A binder for this site on a bacterial PH domain-containing protein has to cover a helical surface of mixed chemistry. Small alanine and glycine residues lie among many glutamates, a few basic residues and some larger nonpolar ones. Burying nonpolar surface generally favors association, whereas taking water away from a charge is costly unless a suitable partner replaces it.

The target sequence is: MEDIDSWMEKLEQAEEQIAAAHTVLAELQSELKDAGRKKDMMAIAEVVDRLARYGRLFEDIRSSWTEST

The starting design, a helical minibinder of 80 residues, is: SPPSEEAIASIKWLLRTMIRMIKRKRRRAREEGDDDDDDEEIERMKRRAFRVALLLAKNNGLSPDDTKELADYFNDLVNN

Predicted structure:
Amino acid sequence: MEDIDSWMEKLEQAEEQIAAAHTVLAELQSELKDAGRKKDMMAIAEVVDRLARYGRLFEDIRSSWTEST
Amino acid sequence: SPPSEEAIASIKWLLRTMIRMIKRKRRRAREEGDDDDDDEEIERMKRRAFRVALLLAKNNGLSPDDTKELADYFNDLVNN
């Protein structure tokens, strides 16, 4: 029982770290767009998209664990 | 799902996660006593979260209606 709470906390921490990175890269994407660096902007946009997908996956995992106790 | 629905879902995830972090920070600050500097930092974090959500909406070509949905979602998170 205590193990689930600890595991949930680690997933929340990972999700928050992913959200922090996602935020910084979204701002970088805008700066690259403004600088006219289209290829770099597109590469960063792909990373932004993947980080959001991983974040939503971790959220889904946490939701499934909430129903196990 | 259509690309716009995926973008909306991702931006909502970001807003949920950032607001959860902000609320935890505010809760801890209140437990340790009032601090005007913490209140200012919390408001900066809220403004940044909203600004980034709007940036993502623009970058994903979301309509004004979709963007309004995100703004309403953000306000609900902040006030509840």
């Amino acid at each position: 029982m205590e193990d689930i709470d600890s595991w949930m906390e680690k997933l929340e921490q990972a999700e928050e770290q992913i959200a922090a990175a996602h935020t910084v890269l979204a701002e970088l994407q805008s700066e690259l767009k403004d600088a006219g660096r289209k290829k770099d902007m597109m590469a960063i946009a792909e990373v932004v998209d993947r980080l959001a997908r991983y974040g939503r996956l971790f959220e889904d995992i946490r939701s499934s664990w909430t129903e196990s106790t | 799902s259509p690309p716009s629905e995926e973008a909306i879902a991702s931006i909502k995830w970001l807003l949920r996660t950032m607001i959860r972090m902000i609320k935890r920070k505010r809760r801890r600050a209140r437990e340790e006593g009032d601090d005007d500097d913490d209140d200012e930092e919390i408001e900066r974090m809220k403004r940044r979260a909203f600004r980034v959500a709007l940036l993502l909406a623009k970058n994903n070509g979301l309509s004004p209606d979709d963007t309004k949905e995100l703004a309403d979602y953000f306000n609900d998170l902040v006030n509840n």

Every structure and effect described here comes from a computational prediction, and none has been confirmed by experiment.

At the start, binder helix 1 lays Trp13 across target Ala19, Ala52, Gly55 and their neighbors, with charge pairs on either side. Binder helix 2 runs along the target from His22 to Ser30. Each step edits the binder, beginning from the best design so far.

## Step 1: p.Leu14Tyr

The edit p.Leu14Tyr, in helix 1, is expected to enhance affinity. Leucine rests against target Ala19 and His22. Tyrosine keeps both contacts and also reaches target Thr23, packing against it and forming a hydrogen bond. A longer side chain with a polar tip probably suits this partly polar patch, even though binder Trp13 loses its contact with target Glu15. Tyr14 is carried forward.

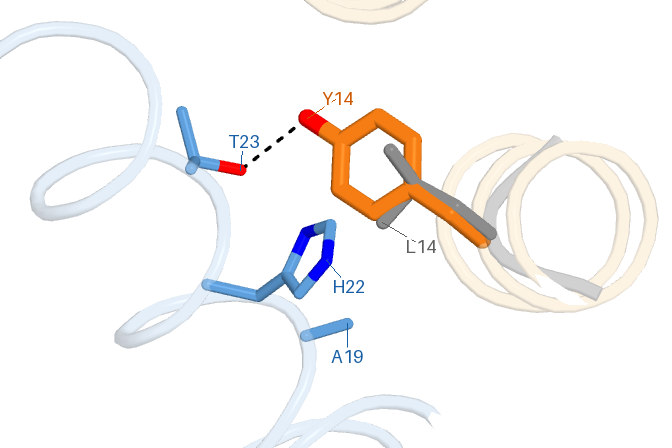
The p.Leu14Tyr edit, with the old side chain in gray, the new one in orange, and target Ala19, His22 and Thr23 in blue. Each close-up shows one of several predicted models, with close polar atoms joined by dashes; the text follows the consensus of the predictions, so the two can differ.

## Step 2: p.Ala9Glu + p.Trp13Tyr + p.Leu56Ile

With p.Ala9Glu + p.Trp13Tyr + p.Leu56Ile, the design is far less likely to bind, by the model. Tyr13 keeps tryptophan's hydrogen bond to the target Gly55 backbone and adds one to target Glu15, but no longer covers target Ile18, Ala19, Ala52 or Arg56. Ile56 loses target Ala26, Glu9 finds no lasting partner, and the salt bridge from binder Glu6 to target Arg56 disappears. The smaller ring is a plausible cause, though the edits cannot be separated. None is kept.

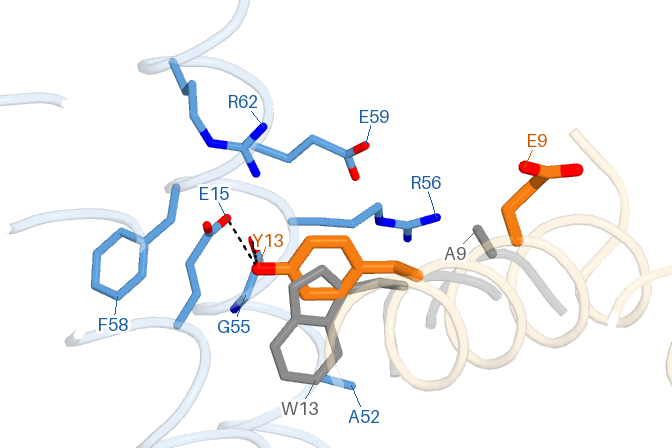
The p.Trp13Tyr and p.Ala9Glu edits near target Glu15, Ala52, Gly55, Arg56 and Glu59.

## Step 3: p.Ser10Tyr + p.Trp13Thr + p.Met21Leu

The combination p.Ser10Tyr + p.Trp13Thr + p.Met21Leu is expected to reduce affinity greatly and is discarded. Beforehand, Ser10 hydrogen-bonds to target Arg56, Trp13 covers the patch around target Gly55, and Met21 lies against target Glu16. The variant cannot be placed reliably, so its contacts are unknown. Threonine is presumably too small to replace the broad indole ring of tryptophan, but the other edits may contribute.

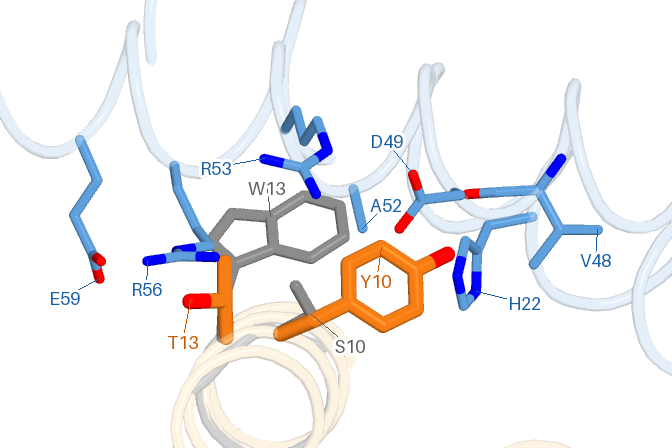
The p.Trp13Thr and p.Ser10Tyr edits, laid onto the earlier design's pose, with target His22, Ala52, Arg56 and Glu59.

## Step 4: p.Tyr73Glu

Predicted affinity is essentially unchanged by p.Tyr73Glu. This position lies in helix 3, where neither tyrosine nor glutamate stays in touch with the target. Binder Glu6 gains a backbone hydrogen bond with target Arg56, to no evident benefit. The best design so far keeps Tyr73.

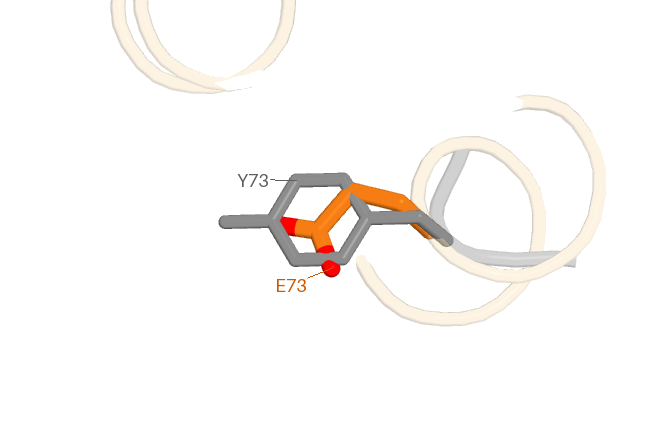
The p.Tyr73Glu edit, with no target residue close enough to be drawn.

## Step 5: p.Thr17Leu

On its own, p.Thr17Leu is expected to reduce affinity sharply. Threonine, in helix 1, fits against target Glu15, Glu16 and Ala19, whereas leucine loses Glu16. Binder Trp13, Tyr14 and Met18 also all come away from target Ala19, although Trp13 gains target His22. The pattern suggests that leucine is too long for a tight space and disturbs the seating of its neighbors. The edit is dropped.

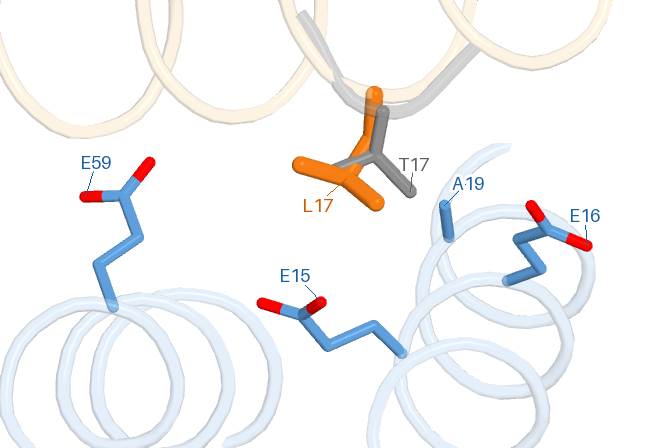
The p.Thr17Leu edit beside target Glu15, Glu16, Ala19 and Glu59.

## Step 6: p.Ser10Trp + p.Trp13Thr + p.Arg48His

By the model, p.Ser10Trp + p.Trp13Thr + p.Arg48His leaves the design much less likely to bind. The edits remove the serine that bonds to target Arg56, the indole over target Gly55, and the helix 2 arginine paired with target Glu27. No dependable arrangement of the complex emerges. In this combination, a tryptophan one helical turn away apparently cannot stand in for Trp13. The set is not retained.

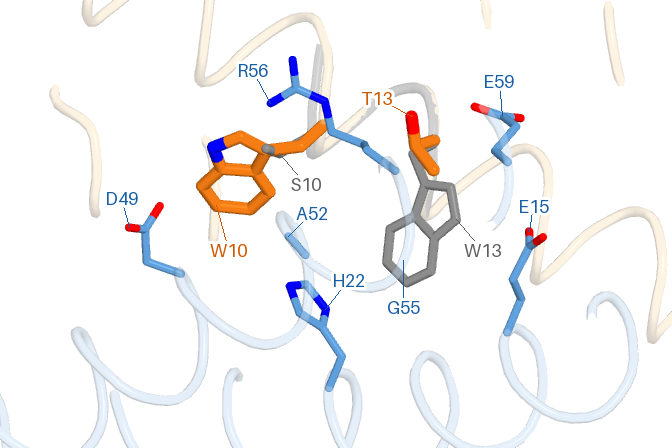
The p.Trp13Thr and p.Ser10Trp edits, laid onto the earlier design's pose, with target Glu15, Ala52, Gly55 and Arg56.

## Step 7: p.Arg20Asp + p.Val52Ala + p.Leu55Gln

Together, p.Arg20Asp + p.Val52Ala + p.Leu55Gln are expected to reduce affinity substantially. Arg20 forms salt bridges with target Glu15 and Glu16, while aspartate holds no contact and brings a negative charge toward this acidic patch. In helix 2, Ala52 keeps target Thr23 but loses Glu27, and Gln55 moves from target Ser30 to Gln29. Charge reversal is a likely contributor, alongside the lost pairing of binder Glu6 with target Arg56. The best design so far stands.

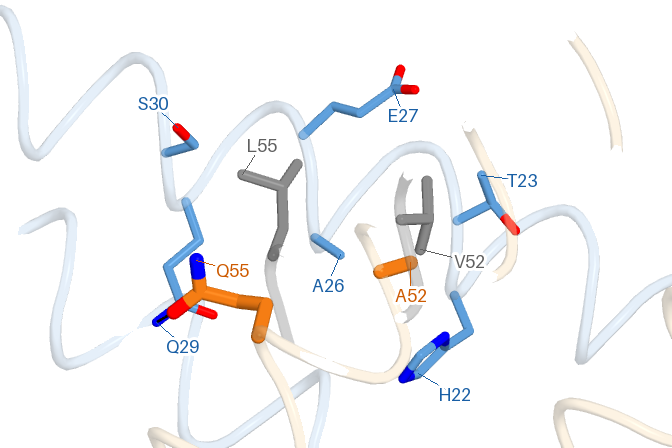
The p.Leu55Gln and p.Val52Ala edits with target Thr23, Glu27, Gln29 and Ser30.

## Step 8: p.Arg48Asn

A design carrying p.Arg48Asn is less likely to bind, by the model. Arginine lies along target Thr23 and forms a salt bridge with target Glu27, but the short, neutral asparagine only grazes Thr23. Binder Val52 also loses target Glu27, and Tyr14 stops packing against target Thr23. Both reach and positive charge seem useful here, and Arg48 stays.

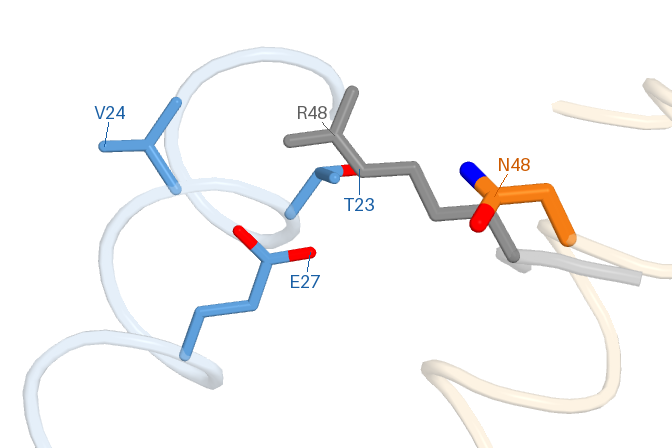
The p.Arg48Asn edit opposite target Thr23, Val24 and Glu27.

## Step 9: p.Ser10Tyr + p.Arg20Tyr + p.Arg24Tyr

The helix 1 edits p.Ser10Tyr + p.Arg20Tyr + p.Arg24Tyr are expected to reduce affinity severely and are set aside. Neutral tyrosines cannot reproduce the salt bridges from Arg20 to target Glu15 and Glu16, or from Arg24 to Glu16. A ring in place of Ser10 might also crowd target Arg56. These are chemical inferences only, because the variant's position on the target is uncertain.

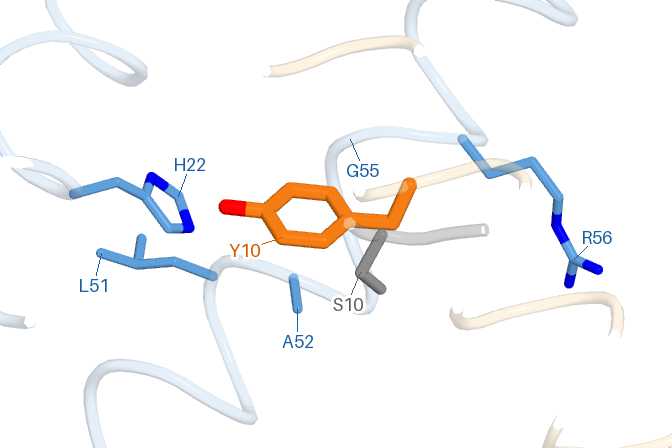
The p.Ser10Tyr edit with target His22, Leu51, Ala52, Gly55 and Arg56.

## Step 10: p.Glu6Ile

The single edit p.Glu6Ile makes the design far less likely to bind, by the model. Glutamate, near the start of helix 1, forms a salt bridge with target Arg56, which isoleucine scarcely reaches. Binder Trp13 also loses target Ala52 and Arg56 while regaining Glu15. The charge pair may therefore help to position the surface on which the tryptophan rests. Glu6 is retained.

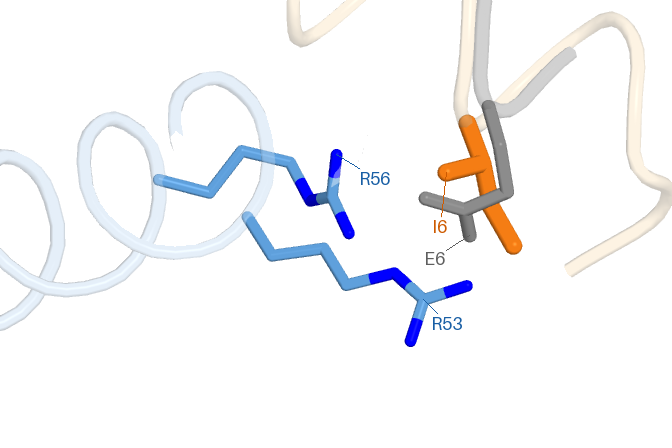
The p.Glu6Ile edit near target Arg53 and Arg56.

## Step 11: p.Arg20Lys + p.Arg48Met + p.Arg51Val

Introducing p.Arg20Lys + p.Arg48Met + p.Arg51Val is expected to reduce affinity markedly. Lysine preserves the positive charge that faces target Glu15 and Glu16, but methionine and valine replace the arginines paired with target Glu27. Leaving that glutamate without a countercharge could explain the result, although there is no trustworthy structure to check and the lysine may matter too. All three edits are dropped.

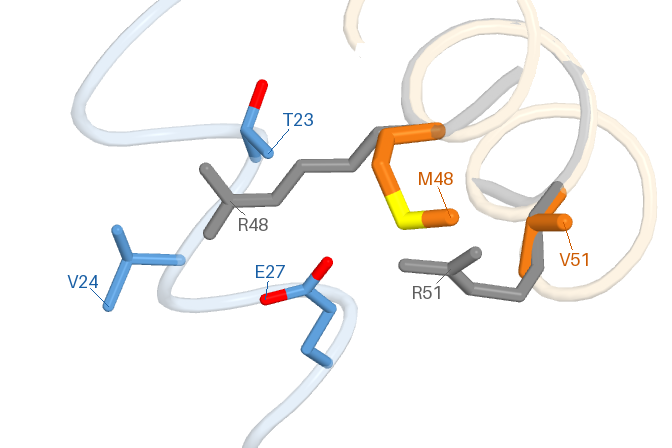
The p.Arg48Met and p.Arg51Val edits, laid onto the earlier design's pose, with target Thr23, Val24 and Glu27.

## Step 12: p.Trp13Arg

After p.Trp13Arg, the design is much less likely to bind, by the model. Tryptophan spans target Ile18, Ala19, Ala52, Gly55, Arg56 and Glu59, whereas the arginine variant finds no convincing placement. Glycine and alanine leave a shallow space that probably suits a flat ring better than a flexible, charged chain, which target Arg56 might also repel. This step isolates the importance of Trp13, which stays.

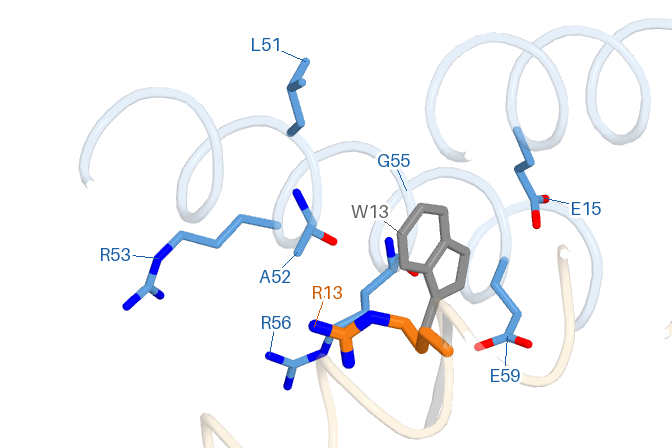
The p.Trp13Arg edit, laid onto the earlier design's pose, with target Glu15, Ala52, Gly55, Arg56 and Glu59.

## Step 13: p.Tyr14Met + p.Leu55Phe + p.Leu56Phe

The set p.Tyr14Met + p.Leu55Phe + p.Leu56Phe is expected to reduce affinity greatly and is not kept. Both helix 2 rings extend the leucines' contacts, with Phe55 adding target Gln29 and Phe56 adding target Val48. However, Met14 retains only target His22, giving up Ala19 and the hydrogen bond to Thr23, and binder Val52 leaves target Thr23 and Glu27. The new contacts apparently fail to repay those lost, though no single edit can be blamed.

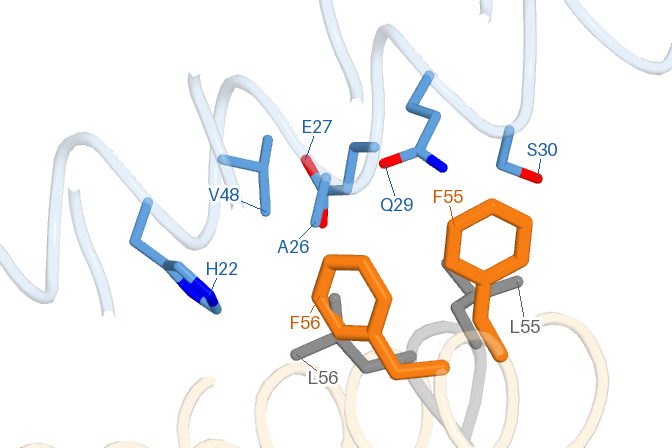
The p.Leu56Phe and p.Leu55Phe edits with target His22, Ala26, Gln29, Ser30 and Val48.

## Step 14: p.Met18Ser

With p.Met18Ser, the design is about as likely to bind as before, by the model. Methionine, in helix 1, leans on target Ala19, and serine only brushes it. That contact seems dispensable, perhaps because binder Trp13, Tyr14 and Thr17 already surround the same alanine. The best design so far keeps Met18.

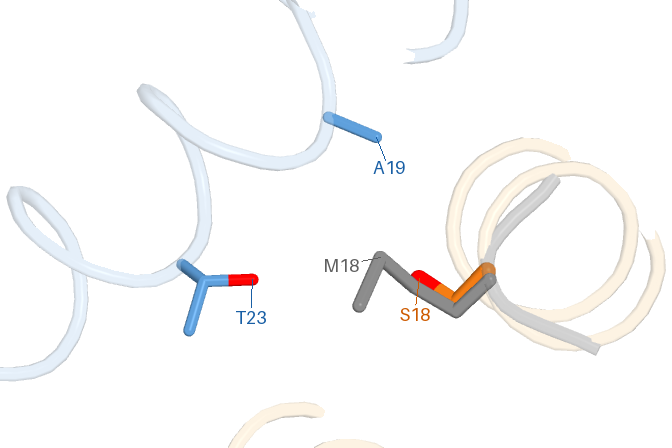
The p.Met18Ser edit beside target Ala19 and Thr23.

## Step 15: p.Glu6Val + p.Arg24Asn + p.Leu55His

Combining p.Glu6Val + p.Arg24Asn + p.Leu55His is expected to reduce affinity steeply. His55 keeps leucine's contact with target Ser30 and adds hydrogen bonds to target Gln29 and the Ala26 backbone. Meanwhile, Val6 and Asn24 forfeit the salt bridges to target Arg56 and Glu16, respectively. As in step 10, binder Trp13 slips off target Ala52 and Arg56, which suggests that losing Glu6 contributes. The edits are discarded.

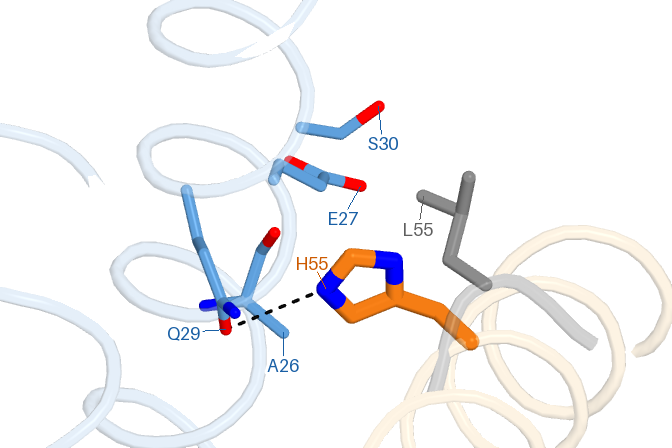
The p.Leu55His edit with target Ala26, Glu27, Gln29 and Ser30.

## Step 16: p.Thr17Val + p.Asp35Glu + p.Asn59Phe

The combination p.Thr17Val + p.Asp35Glu + p.Asn59Phe is expected to enhance affinity. In helix 2, Asn59 only skims target Gln29 and Lys33, whereas phenylalanine settles against target Gln29, Met41, Met42 and Ala45, a largely nonpolar patch. Valine has nearly the shape of threonine and keeps its contacts with target Glu15, Glu16 and Ala19. Position 35 makes no lasting contact in either form. Elsewhere, target His22 trades binder Leu56 for Trp13. The added nonpolar burial is an attractive explanation, but no variant tests it alone. All three edits are carried forward.

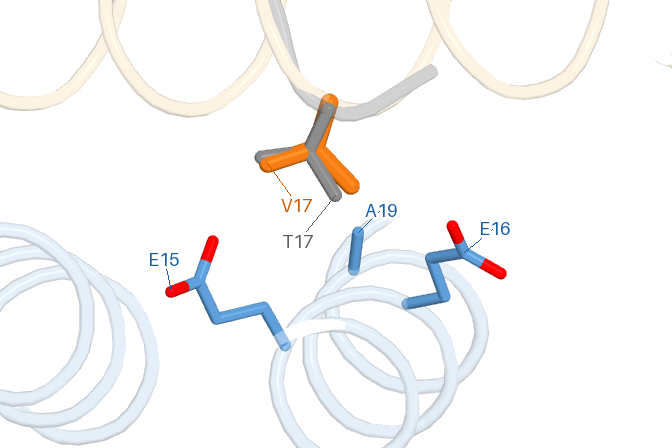
The p.Thr17Val edit against target Glu15, Glu16 and Ala19.

The best design overall carries p.Leu14Tyr + p.Thr17Val + p.Asp35Glu + p.Asn59Phe. By the model, it is far more likely to bind than the starting design, and its interface is predicted with confidence.

Its sequence is: SPPSEEAIASIKWYLRVMIRMIKRKRRRAREEGDEDDDDEEIERMKRRAFRVALLLAKFNGLSPDDTKELADYFNDLVNN

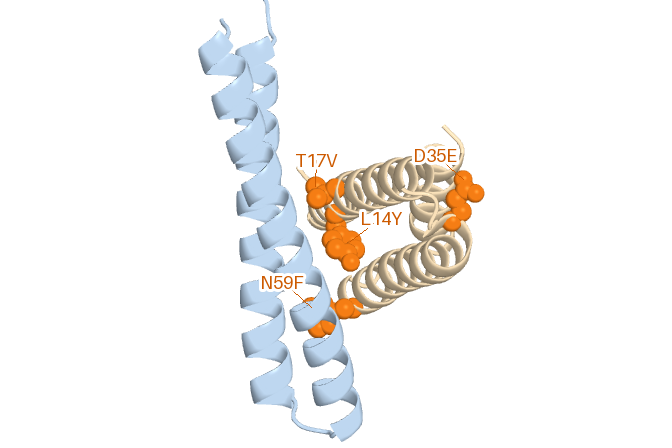
The whole final complex, with the target in pale blue, the binder in pale orange, and side chains that differ from the start as orange spheres.

The predictions favor a closely fitted center on binder helix 1: tryptophan at position 13 over target Ala52 and Gly55, tyrosine at 14 reaching target Thr23, and a compact, branched valine or threonine at 17. Around it they favor complementary charges, with binder Glu6 facing target Arg56 and binder Arg48 facing target Glu27. Evidence from combined edits, which is less direct, supports arginines at 20 and 24 by target Glu16, arginine at 51 by target Glu27, a small Ser10, and phenylalanine at 59 against the target methionines.

Positions 18 and 73 tolerate the edits tried. The predictions argue against replacing Trp13 with a smaller or charged residue, lengthening the side chain at 17, or giving up established salt bridges for extra contacts elsewhere.